The target is a DUF1273 domain-containing protein from Anaeromassilibacillus, possibly a single domain of it, and the binder is a 115-residue nanobody. Every structure and binding effect here, however plausible, is computed rather than measured.

Target sequence: MRAGQKGHYKNCCFMGHRDAPDGLYPLLRKEVERHILQCGVNRFFVGTYGNFDRMAASVLGEIKARYPHIRFYQMLAYPPEQEWMELPPGCERAVYPKKLARVPEKAAIPVLNRMVVDASDYVIAYVYRVSNGAYQTWKYARLREQRGLLCINNLAEF

Starting nanobody: EVQLVESGGGLVQAGESLRLSCAASGSTDLINFMGWYRQPPGKQREGVAAIGPLDIITYAESVKGRFAISKANAKNTVYLQMNSLRPEDTAVYYCKVARGRHRYWGQGTQVTVSS

Numbering runs sequentially along each chain, not by an antibody scheme. The nanobody's Phe33, Tyr37, Ala50 and Thr58 gather around Trp84 in a target loop, while its Leu54 rests against target Thr48, Asp53 and Arg54. In CDR3, Lys96 and Arg103 form salt bridges with target Glu81, and Arg99, Arg101 and His102 engage target Glu105. Each variant mutates the parent sequence, meaning the best nanobody so far.

Problem: Could you say whether Ile56Pro, in CDR2, is favourable for binding?

Solution: No, it is predicted to be unfavourable. Isoleucine lies against target Glu86 and Pro88, whereas proline reaches only Glu86. New contacts from CDR1 to target Arg18 and Tyr49 do not compensate, suggesting that the longer hydrophobic side chain is useful here.

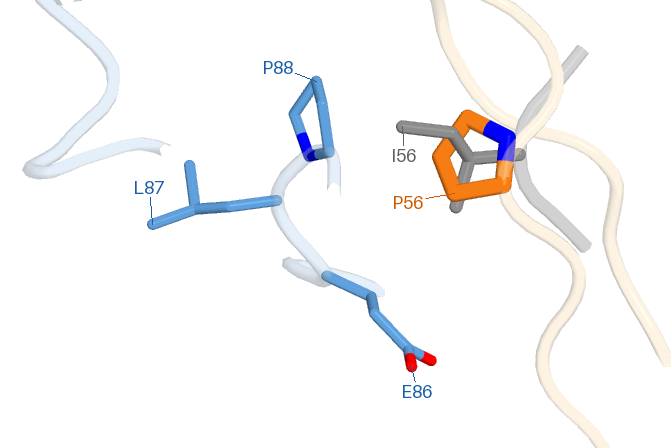
Ile56Pro beside target Glu86, Leu87 and Pro88, with the old side chain gray, the new one orange and target residues blue. Throughout, dashed lines are the polar contacts of just the one model drawn; the text counts only contacts that most of the models share.

Problem: I'm worried that Thr58Leu + Arg101Gln, in CDR2 and CDR3, might wreck binding. Should I be?

Solution: Yes, binding is predicted to worsen. Leu58 keeps threonine's contacts with target Trp84 and Glu86. Gln101 retains a backbone hydrogen bond to target Glu105, but gives up arginine's packing and its hydrogen bonds to the backbone of target Leu100 and Val103. That loss is the likelier cause, though the pair cannot be separated here.

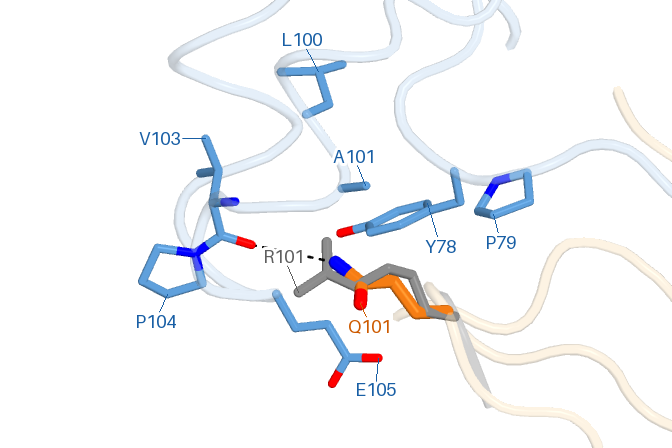
Arg101Gln near target Pro79, Leu100, Val103 and Glu105.

Problem: Does Arg103Lys, in CDR3, give better affinity than the parent sequence has?

Solution: No, predicted affinity is about equal, so Arg103 stays. Lysine keeps the salt bridge to target Glu81 but loses the packing there and the hydrogen bond to target Pro79's backbone. Positive charge may be what counts most.

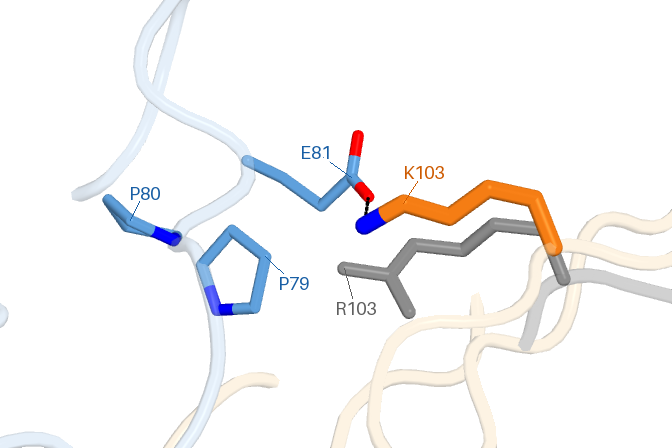
Arg103Lys beside target Pro79, Pro80 and Glu81.

Problem: Is Leu30Phe, in CDR1, a favourable change?

Solution: It is predicted to be neutral and is not kept. Leucine only grazes target Tyr78 and Ile109, while phenylalanine settles against target Tyr49 and Ile109. The binder's Arg99 loses its salt bridge to target Glu105, perhaps offsetting the gain.

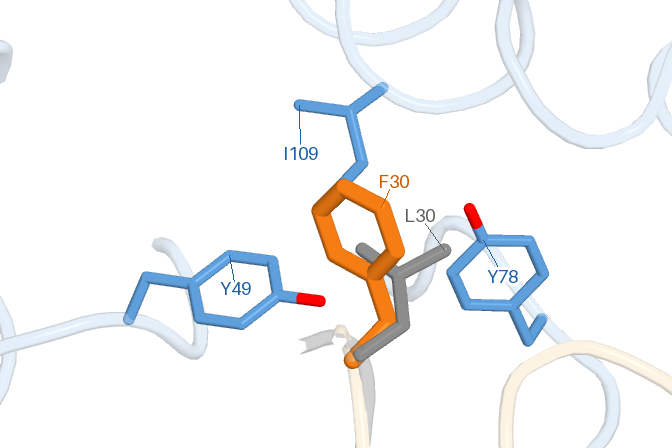
Leu30Phe among target Tyr49, Tyr78 and Ile109.

Problem: Should I worry about Leu54Phe + Arg103Lys, in CDR2 and CDR3?

Solution: Yes, predicted binding is far worse. Phe54 keeps leucine's neighbours and adds target Gly47, Ala57 and Pro88. Lys103 still pairs with target Glu81 but loses the bond to target Pro79. Since the lysine alone changes little, suspicion falls on the phenylalanine.

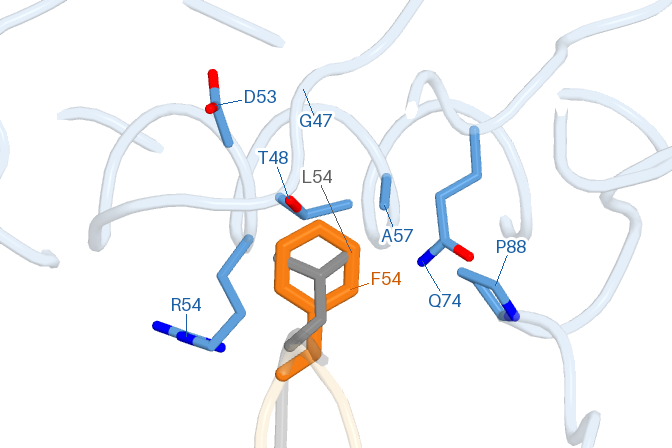
Leu54Phe among target Gly47, Thr48, Asp53, Arg54, Ala57 and Pro88.

Problem: Does Phe33Tyr, in CDR1, improve on the parent sequence's affinity?

Solution: No, computed affinity is about the same, and Phe33 remains. The hydroxyl-bearing ring stays against target Glu81 and trades target Trp84 for Met85, apparently an even exchange.

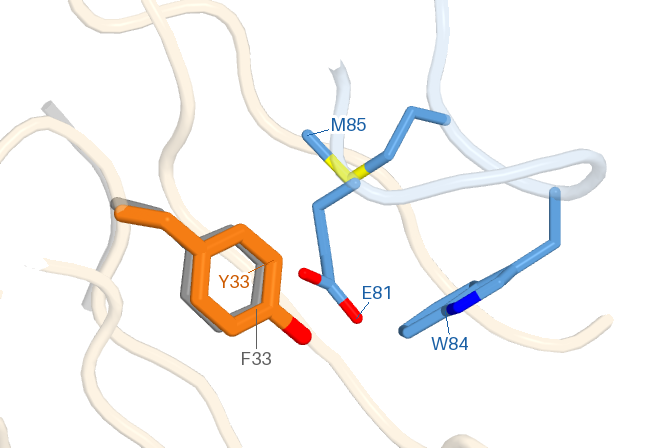
Phe33Tyr beside target Glu81, Trp84 and Met85.

Problem: Would you call Arg99Lys, in CDR3, favourable?

Solution: The prediction is neither favourable nor harmful, so Arg99 stays. Arginine's salt bridge to target Glu105 dwindles to a glancing contact. This bridge seems dispensable, perhaps because the binder's Arg101 and His102 also hold that glutamate.

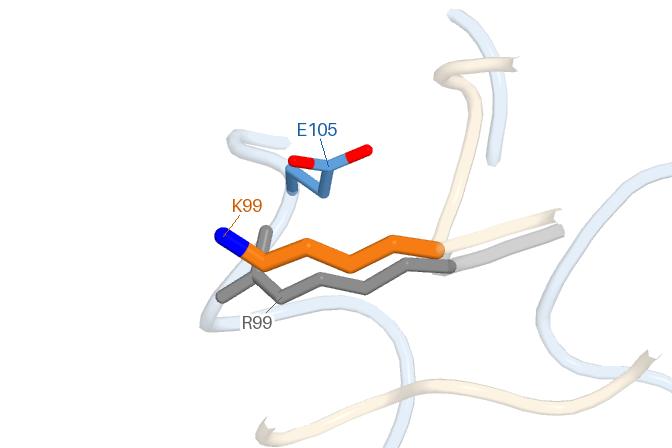
Arg99Lys with target Glu105.

Problem: Could Ala98Val, in CDR3, wreck binding?

Solution: No, it seems to leave predicted binding alone, and is not adopted. Valine presses against target Glu81, which alanine hardly reaches. However, the binder's Arg103 loses its packing on that glutamate and its bond to target Pro79, so one contact may simply displace another.

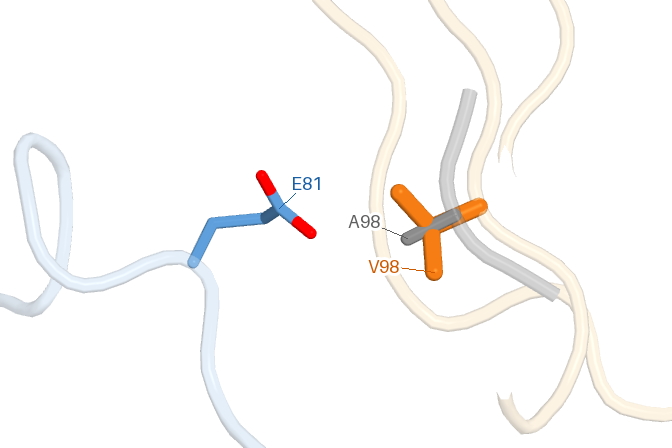
Ala98Val with target Glu81.

Problem: Does Leu54Phe on its own give better affinity than the parent sequence has?

Solution: No, predicted affinity is far poorer, so this mutation alone suffices for a large drop. The ring again adds target Gly47, Ala57 and Pro88 to leucine's contacts, while the binder's Ile56 loses hold of that proline. A rigid, bulky ring probably crowds this spot: touching more residues need not mean fitting better.

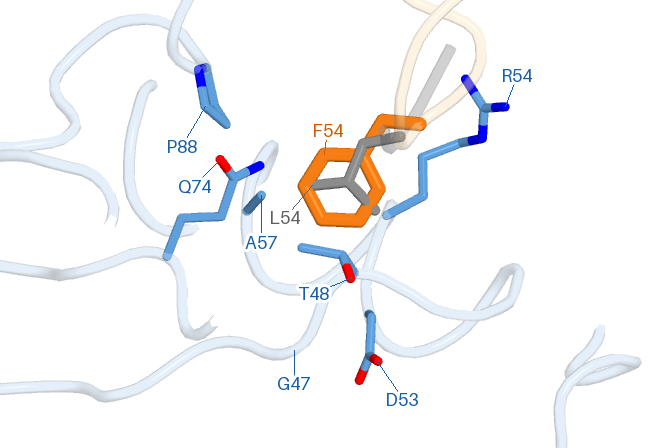
Leu54Phe near target Gly47, Thr48, Arg54, Ala57 and Pro88.

Problem: Could you tell me whether Arg101Ser, in CDR3, is favourable?

Solution: No, the modelled effect is unfavourable. Serine hydrogen-bonds to target Glu105, but lacks arginine's packing on target Pro79 and Ala101 and its bonds to the backbone of target Leu100 and Val103. Together with the glutamine variant, this suggests that the position needs arginine's reach and multiple hydrogen-bond donors.

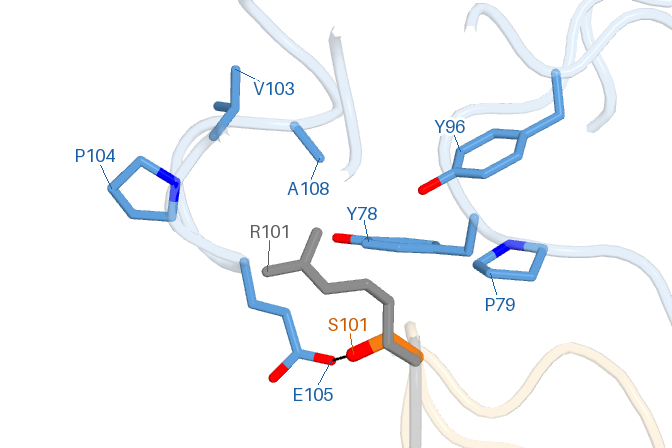
Arg101Ser near target Pro79, Val103 and Glu105.

Problem: I'm worried that Gly52Leu, in CDR2, might spoil binding. Should I be?

Solution: No, it is predicted to enhance it. Glycine makes no lasting contact, whereas leucine lies against target Trp84 and Glu86, probably filling vacant space beside the tryptophan ring. The binder's Lys96 also gains a salt bridge to target Glu83. This variant becomes the parent sequence.

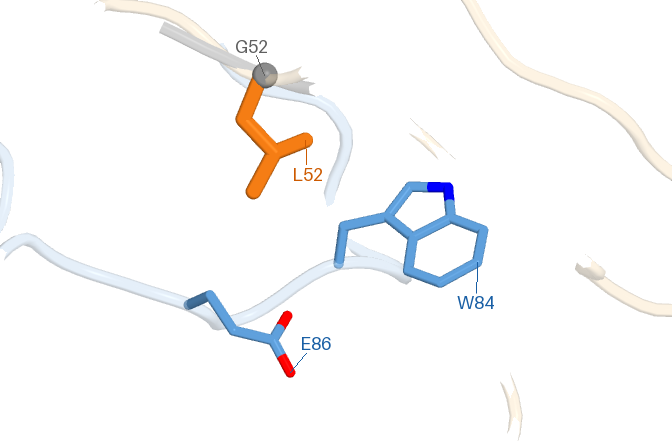
Gly52Leu beside target Trp84 and Glu86.

Problem: Does Asn32His, in CDR1, give better affinity than this parent sequence has?

Solution: Yes, predicted affinity is better. Asparagine only brushes target Tyr49 and Tyr78, while histidine rests against Tyr78. Its flat ring plausibly offers the tyrosine a broader surface while remaining polar. His32 is carried forward with Leu52.

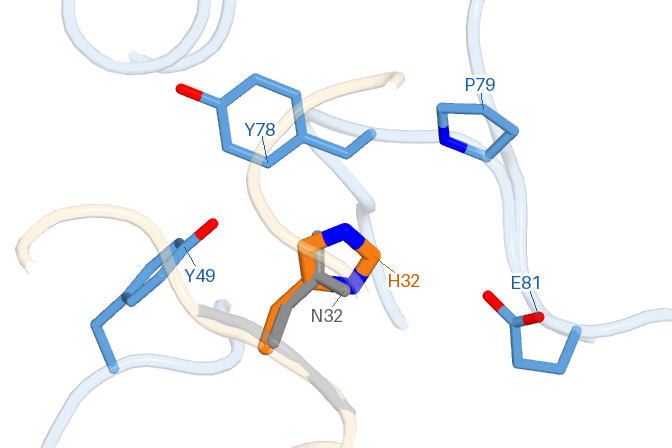
Asn32His near target Tyr49, Tyr78, Pro79 and Glu81.

Problem: Is Ala50Tyr, in CDR2, favourable for binding?

Solution: No, it is predicted to be strongly unfavourable. Alanine sits against target Trp84, but tyrosine merely skims target Glu83. The binder's Phe33 loses its packing on that tryptophan and Tyr37 its hydrogen bond to it, although Pro53 now touches it. The large ring likely takes up room the tryptophan needs.

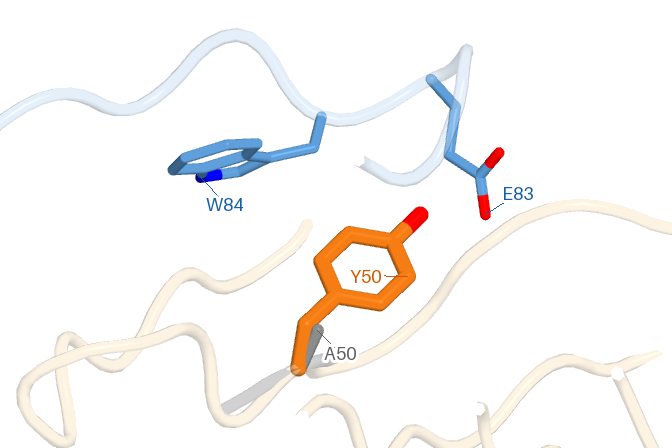
Ala50Tyr beside target Glu83 and Trp84.

Problem: Need I worry about Leu54Gly + Gly100Met, in CDR2 and CDR3?

Solution: No, binding is expected to improve, and both mutations enter the parent sequence. Gly54 surrenders leucine's packing, while the neighbouring Pro53 gains a backbone hydrogen bond to target Gln74 and contact with target Leu76. Met100 lies along target Tyr78, Glu105 and Lys106, where glycine offered almost nothing. The binder's Arg99 loses its salt bridge. CDR2 may settle closer, and methionine may fill a gap, but neither mutation can be credited alone.

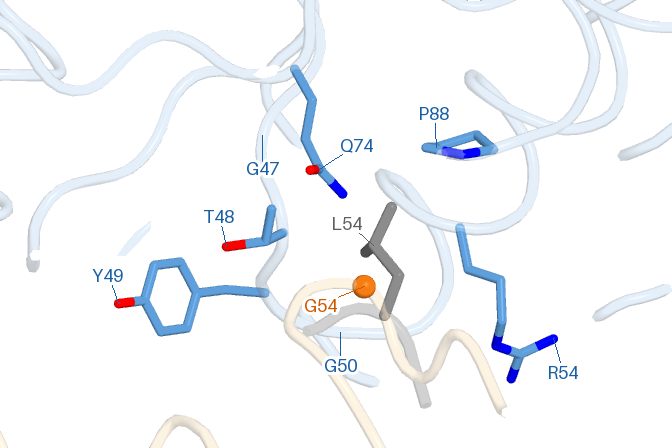
Leu54Gly near target Thr48, Arg54, Gln74 and Pro88.

Problem: Does Tyr59Met, in CDR2, give better affinity than the parent sequence has?

Solution: No, modelled affinity is about equal, and Tyr59 stays. Tyrosine scarcely reaches target Trp84 and methionine makes no stable contact, so there seems little at stake here.

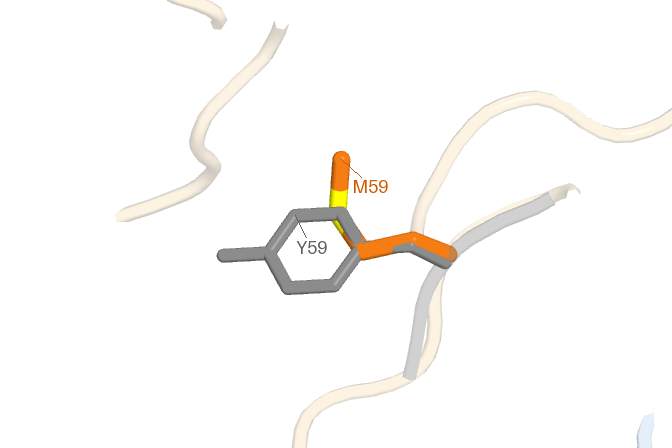
Tyr59Met, with no target residue close enough to be drawn.

The best design carries Asn32His + Gly52Leu + Leu54Gly + Gly100Met. It is predicted to bind far better than the starting nanobody, with a confidently modelled interface.

Final nanobody: EVQLVESGGGLVQAGESLRLSCAASGSTDLIHFMGWYRQPPGKQREGVAAILPGDIITYAESVKGRFAISKANAKNTVYLQMNSLRPEDTAVYYCKVARMRHRYWGQGTQVTVSS

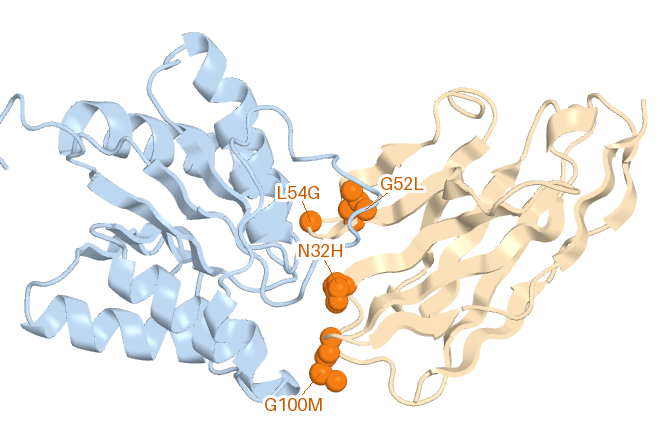
The final complex, with the target pale blue, the binder pale orange and side chains that differ from the start as orange spheres.

The predictions favor a snug cradle for target Trp84, made from the binder's Phe33, a hydrogen-bonding Tyr37, a small Ala50, an aliphatic Leu52 and Thr58, with Ile56 covering target Glu86 through Pro88. They favor positive side chains at binder positions 96 and 103 facing target Glu81, and Arg101 reaching the target backbone near Glu105. Target Tyr78 suits the ring of the binder's His32 and the flexible Met100, the latter supported only in combination with Gly54.

The changes to avoid in the binder are bulky rings at 50 and 54, proline at 56, and short, uncharged replacements for Arg101. Added contact appears to help where it fills empty space without disturbing its neighbours.